The target is a DUF5615 domain-containing protein from Betaproteobacteria.

Target sequence: MNLKFKLDENLPEAVRQSLTALGVDAHTVAEEHLAGAPDDKVLRACVAENRVLITLDLDFSDIRAYPPGSHPGIWVLRPARQTFAAIEALVQAGLRLATVERVPGQLWVIDEKRVRIRDGYA

Starting minibinder sequence: MENDVEEISFEEFLSSLSPEDRADLYRMLLSDEDADDDDGFYFIGGGKMFRIEDTYREMIEIMKKFQ

Computed backbone of the complex, before any changes:
């Protein structure tokens, strides 16, 4: 699995560092001068770079605005508390699931109890 | 990095939960009001992930009968 990630500006820097320590290719929005950019511009950067977006922003879960199949994948994290440990656990759950599930084009909504996968294609 | 992802029926998964956990799960499923049968669900517990064989609507029907 050679997934690459882009982390939204709201994720702790320690999460990116954790991914890098595992050998996972992860960039942040800030590193690419996209902090504060409109959501569609952030997603277009993900498409251009073939990176899965990891975000806390529920606006990205709108499949009418961000149709499945049009992007490399979107993971919307819904942690019970916005701490490093809670967010890291959700990212790790996503990484574990990615070993057995298709990621490109899909929307994953991840919390501590489950992963809901939406392809929006019907 | 072999993960324990098990494929399981929703009824079997429910049988493994406490009454409190089943109530929390039902509340969570009801909050997914925009879900449809094309949505996939994996549940997390005990360091494992469980791929649910049933569709969203089948899960709701099973919950109603299990109660």
């Amino acid at each position: 699995m050679n997934l690459k990630f882009k982390l939204d500006e709201n994720l702790p820097e320690a999460v990116r560092q954790s991914l890098t320590a595992l050998g996972v290719d992860a960039h942040t929005v800030a590193e690419e001068h996209l902090a504060g950019a409109p959501d569609d511009k952030v997603l277009r950067a993900c498409v251009a770079e073939n990176r899965v977006l990891i975000t806390l922003d529920l606006d990205f879960s709108d499949i009418r605005a961000y149709p499945p199949g049009s992007h490399p994948g979107i993971w919307v994290l819904r942690p019970a508390r916005q701490t490093f440990a809670a967010i890291e656990a959700l990212v790790q759950a996503g990484l574990r699931l990615a070993t057995v599930e298709r990621v490109p084009g899909q929307l994953w909504v991840i919390d501590e109890k489950r992963v809901r996968i939406r392809d929006g294609y019907a | 990095m072999e993960n324990d992802v098990e494929e399981i029926s929703f009824e079997e998964f429910l049988s493994s939960l406490s009454p409190e956990d089943r109530a929390d799960l039902y509340r969570m499923l009801l909050s997914d009001e925009d879900a449809d049968d094309d949505d996939g669900f994996y549940f997390i517990g005990g360091g494992k992930m469980f791929r649910i064989e049933d569709t969203y609507r089948e899960m709701i029907e099973i919950m109603k009968k299990f109660q």

Every structure and outcome here is computed by a prediction model, not measured in a lab.

What happens when the binder changes V to I at position 5, D to G at 39 and Y to W at 42? V5, in strand 1, rests on the target's V100, and loop residue D39 forms salt bridges with its R116 and R118. Y42, in strand 2, lies against the target's L97 and I117 and hydrogen-bonds to E101.

Result: The variant is predicted to impair binding severely, and the model cannot place it confidently. Lost charge pairing or crowding by the larger side chains could be responsible. The starting sequence remains the working design.

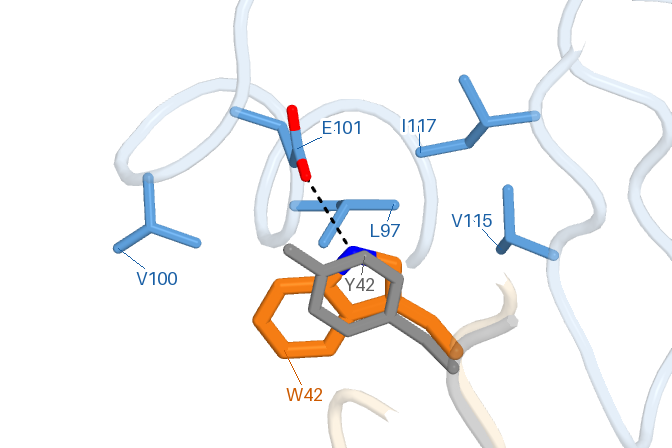
Y to W at position 42 near target L97, E101 and I117, with the old side chain gray, the new one orange and target residues blue. Throughout, dashed lines are the polar contacts of just the one model drawn; some don't hold up in repeat predictions, and the text doesn't count them.

How about D to E at position 24, S to N at 31 and D to K at 38? In helix 2, D24 grazes the target's K113 and S31 has no lasting contact. Loop residue D38 brushes the target's I117, D119 and A122.

Result: These changes are predicted to boost binding, and all enter the working design. E24 forms a salt bridge with K113, plausibly thanks to its longer reach, and K38 lies against the target's R118. N31 stays out of contact, while the binder's D34 loses its salt bridges to R116 and R118.

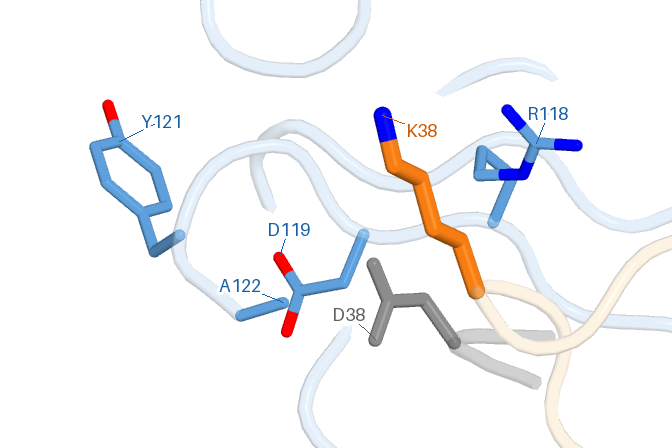
D to K at position 38, with target R118, D119, Y121 and A122.

What follows from D to Q at position 34, D to W at 39 and G to I at 40? Loop residue D34 only skims the target's R116 and R118, while D39 pairs with their charges. G40, in strand 2, makes a backbone hydrogen bond with the target's I117.

Result: Predicted binding is about unchanged, so the working design stays. W39 spreads over the target's L107, V109 and R116 through R118, I40 keeps the backbone bond and leans on I117, and Q34 grazes S61. The added packing may offset the lost salt bridges.

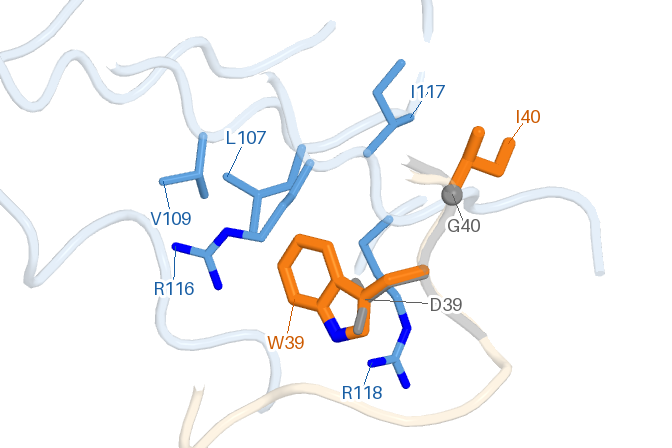
D to W at position 39 and G to I at 40, with target L107, V109 and R116 through R118.

What about N to Q at position 3, E to P at 24 and D to S at 34? Loop residue N3 has no regular partner, E24 pairs with the target's K113, and D34 lightly touches its R116 and R118.

Result: The predicted effect is roughly neutral, and nothing is carried forward. Q3 and S34 behave like their predecessors, but P24 loses the salt bridge, suggesting that this pairing is dispensable.

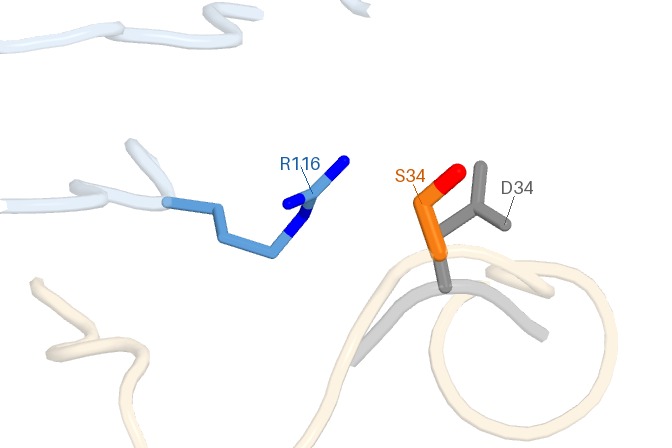
D to S at position 34, with target R116.

How does the binder fare with Y to A at position 42, F to Y at 43 and F to H at 50? Y42 contacts the target's L97, E101 and I117 and bonds to the backbone of V115. Beside it, F43 rests on the target's R114, while F50 in strand 3 makes no consistent contact.

Result: The variant is predicted to improve binding and becomes the working design. A42 keeps only L97 and the backbone bond, Y43 stays on R114, and H50 remains out of contact. The binder's V5 now reaches the target's R96 and L97, so a smaller residue at 42 may let the surfaces settle closer, though no change is tested alone.

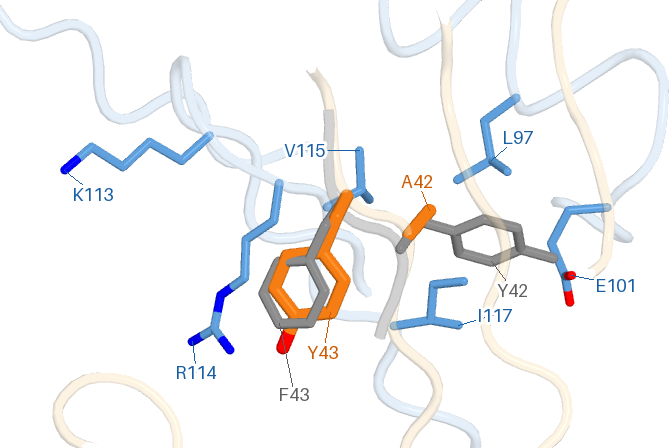
Y to A at position 42 and F to Y at 43, with target L97, E101, R114 and I117.

What if F goes to Y at position 41 and Y to R at 43? Both strand 2 rings lie on the target's R114, and F41 also covers R116.

Result: Together they are predicted to diminish binding sharply, leaving no reliable pose, and are dropped. An aromatic ring can stack against arginine, whereas R43 would likely repel it.

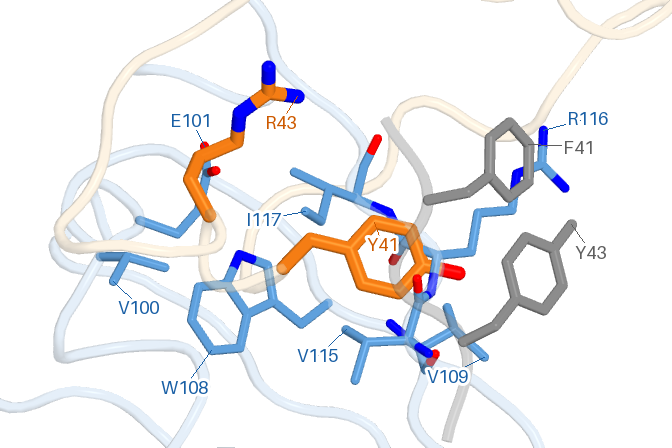
F to Y at position 41 and Y to R at 43, overlaid on the earlier pose, with target V115, R116 and I117.

And L to M at position 29 with Y to N at 43? L29, in helix 2, just brushes the target's R114, on which Y43 rests.

Result: This pair is predicted to impair binding greatly, with no dependable placement, and is not kept. Asparagine brings no positive charge, so losing the ring may itself be costly.

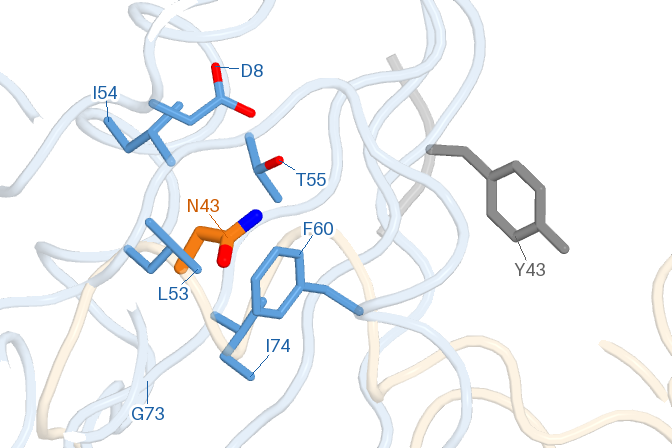
Y to N at position 43, overlaid on the earlier pose, with target L53, I54 and T55.

What comes of D to W at position 32 and D to M at 39? These loop aspartates form salt bridges with target arginines, D32 with R114 and R116, and D39 with R116 and R118.

Result: The variant is predicted to diminish binding steeply and has no settled pose, so both aspartates stay. Removing them together probably leaves the arginine cluster short of complementary charge.

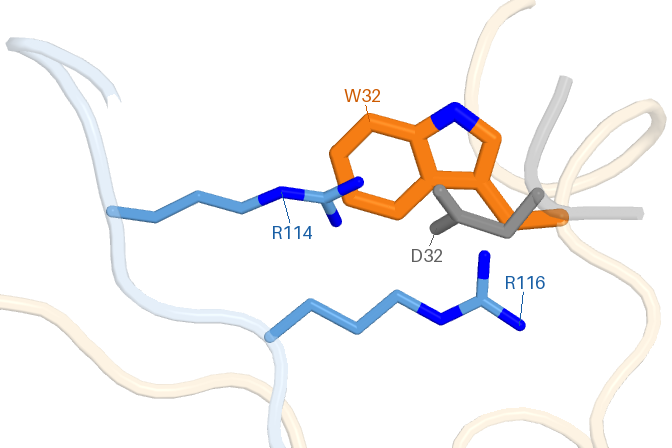
D to W at position 32, overlaid on the earlier pose, with target R114 and R116.

What is the effect of V to L at position 5, D to Y at 32 and K to L at 38? V5 sits against the target's R96, L97 and V100, D32 pairs with R114 and R116, and K38 skims I117, D119 and Y121.

Result: These changes are predicted to impair binding heavily and are discarded. With no trustworthy pose the cause is uncertain, though tyrosine cannot replace D32's charge and leucine may fit poorly at 5.

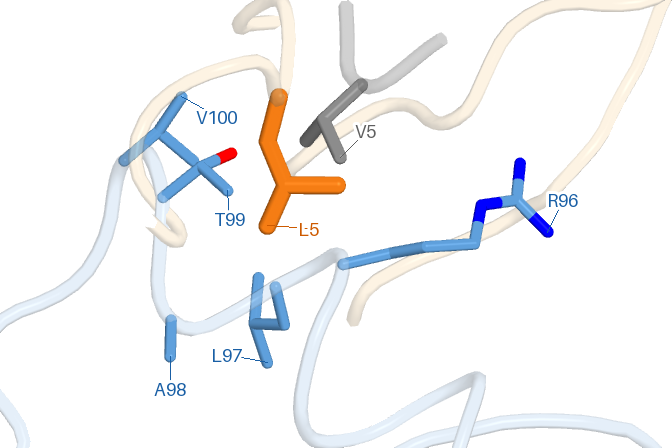
V to L at position 5, overlaid on the earlier pose, with target R96, L97 and V100.

What happens with D to N at position 32, G to I at 40 and A to Y at 42? D32 pairs with the target's R114 and R116. G40 and A42 bond to the backbone of its I117 and V115, respectively, and A42 touches L97.

Result: The variant is predicted to diminish binding and is set aside. The backbone bonds survive and Y42 regains E101 and I117, but N32 only hydrogen-bonds to R114, and the binder's V5 loses R96 and L97. Both lost charge and added bulk may contribute.

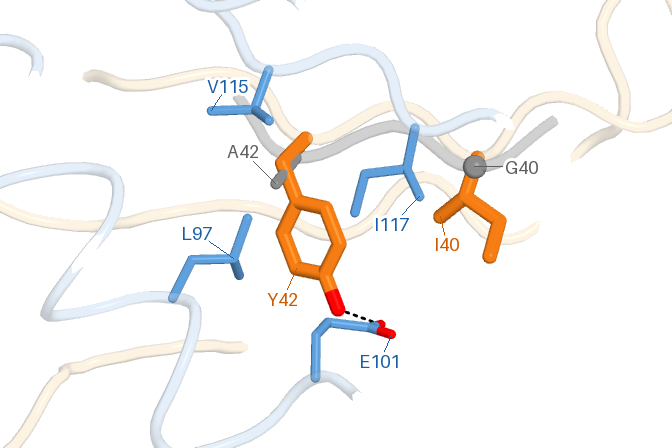
A to Y at position 42 and G to I at 40, with target L97, E101, V115 and I117.

Suppose D goes to T at position 4, D to N at 32 and A to Y at 42? Loop residue D4 grazes the target's R96, D32 pairs with R114 and R116, and A42 touches L97.

Result: This combination is predicted to impair binding markedly, and the working design stands. T4 has no lasting contact, and N32 hydrogen-bonds to R116 and R118 without salt bridges. Y42's return again coincides with the binder's V5 leaving R96 and L97, hinting that the ring props the surfaces apart.

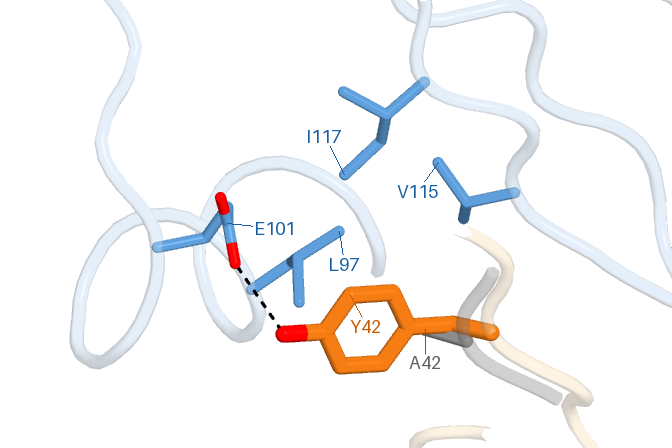
A to Y at position 42, with target L97, E101, V115 and I117.

What about D to K at position 39, G to F at 40 and M to L at 49? D39 pairs with the target's R116 and R118, and G40 bonds to the backbone of I117. M49, in strand 3, nestles against the target's A93 and L97.

Result: The changes are predicted to diminish binding drastically and are not adopted. No convincing pose emerges, perhaps because K39 puts a positive charge beside the arginines.

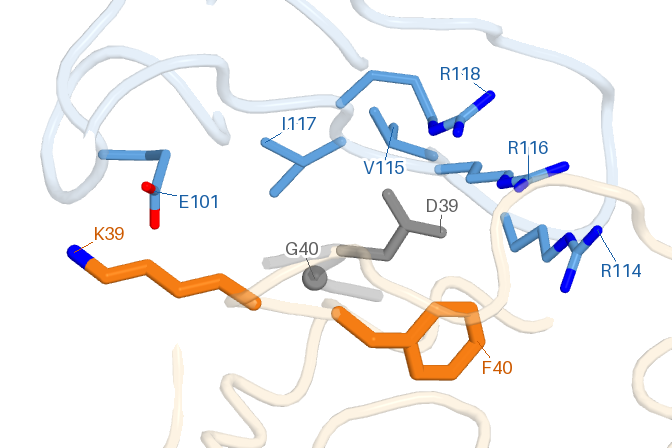
D to K at position 39 and G to F at 40, overlaid on the earlier pose, with target R116, I117 and R118.

How do E to K at position 12 and G to K at 40 fare? E12, in helix 1, has no persistent contact, and G40 holds the target's I117 through its backbone.

Result: The pair is predicted to boost binding and joins the working design. K40 keeps the backbone bond and K12 stays out of contact, while the binder's E7 and R51 gain packing on the target's V100 and L97, respectively. Lysine may steady the strand better than glycine, but the changed residues' contacts do not explain the gain.

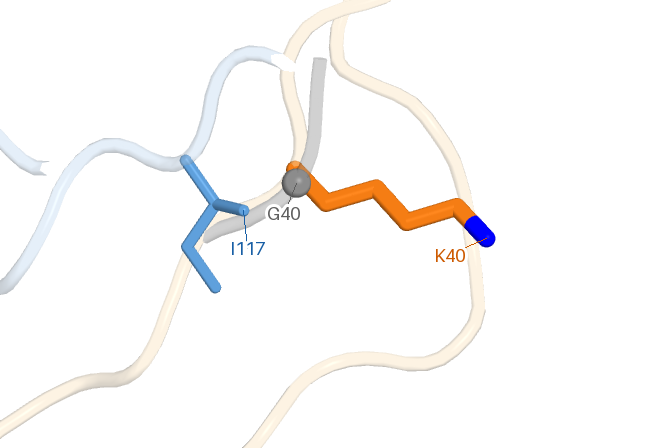
G to K at position 40, with target I117.

What follows from V to P at position 5, D to K at 34 and A to Y at 42? V5 rests on the target's R96 and V100, and A42 on L97. D34 now pairs with the target's R78 and makes a backbone hydrogen bond to R118.

Result: The variant is predicted to impair binding strongly and is left behind. P5 keeps only V100, and K34 trades R78 for a hydrogen bond to S61. Y42 reaches E101 while the binder's R51 loses its salt bridge there, so the two may compete.

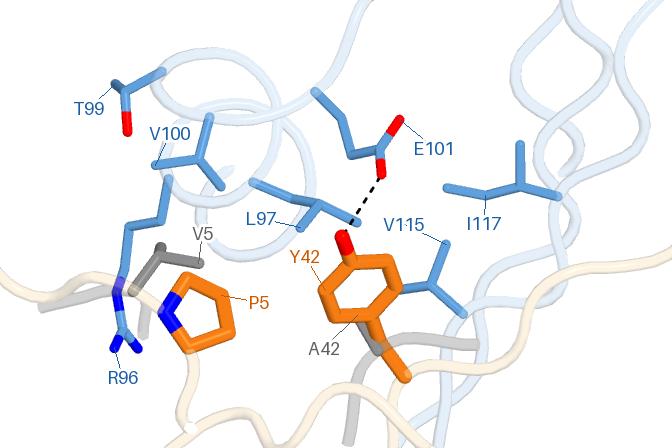
A to Y at position 42 and V to P at 5, with target R96, L97, V100 and E101.

What if D goes to T at position 36, A to Y at 42 and Y to F at 43? Loop residue D36 brushes the target's R118, A42 touches L97, and Y43 lies on R114.

Result: These changes are predicted to diminish binding substantially, and none is kept. T36 hydrogen-bonds to R118 and F43 stays on R114. With Y42 back, the binder's V5 loses R96 and its E7 loses V100, again suggesting displacement from the target's helix.

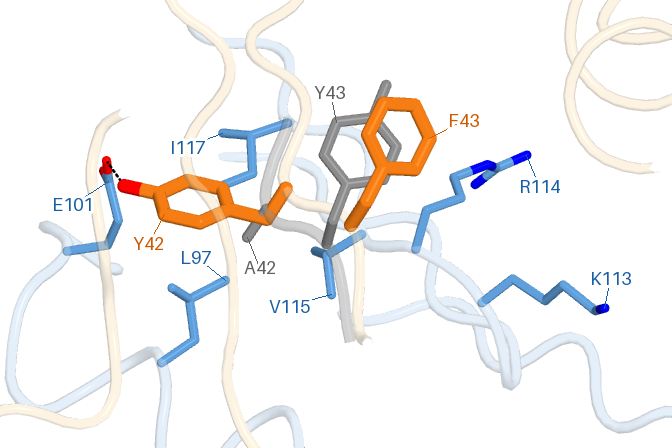
A to Y at position 42 and Y to F at 43, with target L97, E101, R114 and I117.

And M to A at position 28, with A to Y at 42 and Y to F at 43? M28, in helix 2, leans on the target's K113, while A42 and Y43 contact L97 and R114, respectively.

Result: The variant is predicted to impair binding considerably, so the working design holds. A28 merely grazes R114, and the binder's V5, E7 and R51 lose packing on the target's helix. Y42 is a likely contributor, though it is never restored alone.

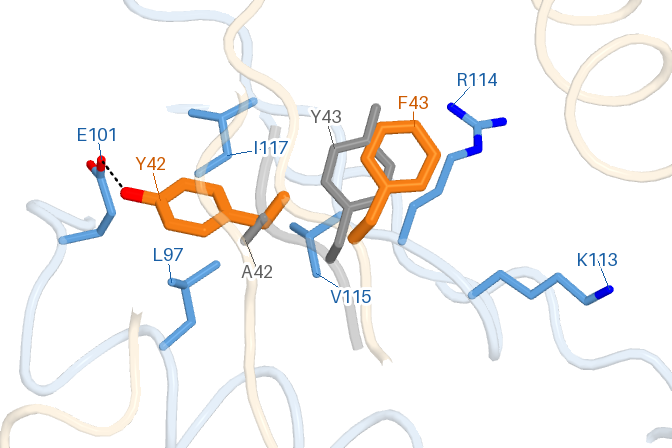
A to Y at position 42 and Y to F at 43, with target L97, K113, R114 and V115.

What comes of V to M at position 5, K to I at 38 and I to D at 44? V5 touches the target's R96 and V100, and K38 skims A122. I44, in strand 2, bonds to the backbone of the target's K113 and lies against K113 and R114.

Result: The changes are predicted to diminish binding severely and are dropped. The pose becomes uncertain, possibly because aspartate supports a strand poorly and lacks isoleucine's nonpolar surface.

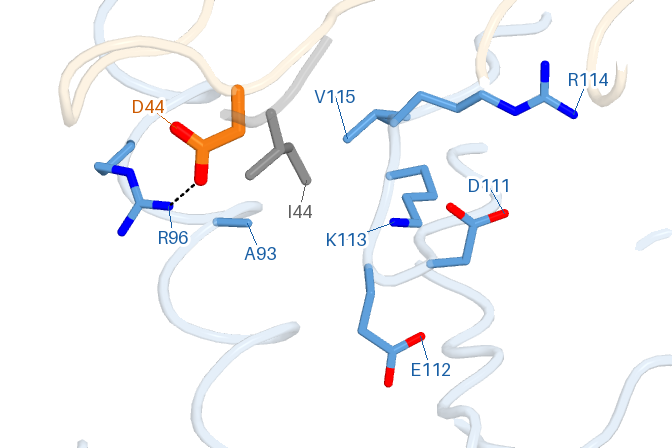
I to D at position 44, overlaid on the earlier pose, with target K113, R114 and V115.

How about Y to Q at position 43, G to N at 47 and M to F at 49? Y43 rests on the target's R114, loop residue G47 brushes R96, and M49 contacts A93 and L97.

Result: The variant is predicted to impair binding greatly, cannot be placed with confidence, and is not retained. Losing the ring at 43 is again a plausible cause, and rigid F49 may also fit poorly.

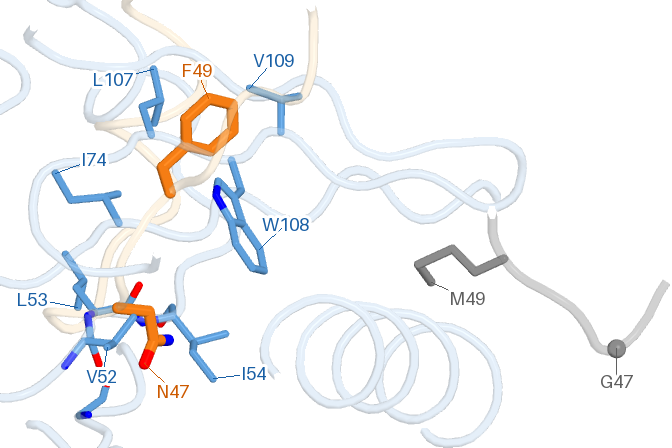
M to F at position 49 and G to N at 47, overlaid on the earlier pose, with target V52, L53 and I54.

The best design overall is the working design carrying K12, E24, N31, K38, K40, A42, Y43 and H50. It is predicted to bind far better than the start, with a confidently modelled interface.

Final sequence: MENDVEEISFEKFLSSLSPEDRAELYRMLLNDEDADDKDKFAYIGGGKMHRIEDTYREMIEIMKKFQ

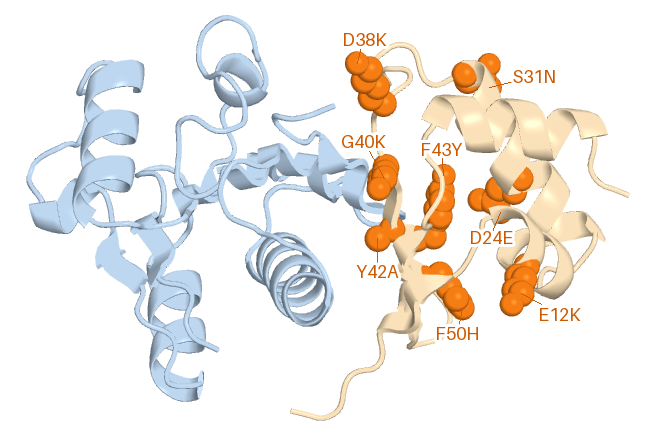
The whole final complex, with the target pale blue, the binder pale orange and side chains that differ from the start as orange spheres.

What does this target want from a binder? The predictions favor a strand whose positions 40, 42 and 44 hydrogen-bond to the backbone of the target's I117, V115 and K113. Along that strand they favor lysine at 40, small alanine at 42, aromatic rings at 41 and 43 against the target's arginines, and nonpolar isoleucine at 44.

Around it, they favor aspartates at binder positions 32, 34 and 39, facing the target's R114, R78 and R116/R118, respectively, although a variant replacing D34 and D39, the latter with tryptophan, holds level. The binder's V5, E7, M49 and R51 cover the target's helix from A93 to E101, and its E24 and M28 meet K113.

The predictions disfavor variants that remove the charge at 32, put lysine at 39, lose the ring at 43, restore a bulky residue at 42 or replace V5. Because the changes come in groups, each of these preferences is an inference, and the tyrosine at 42 shows that a residue with more contacts need not make for a better predicted design.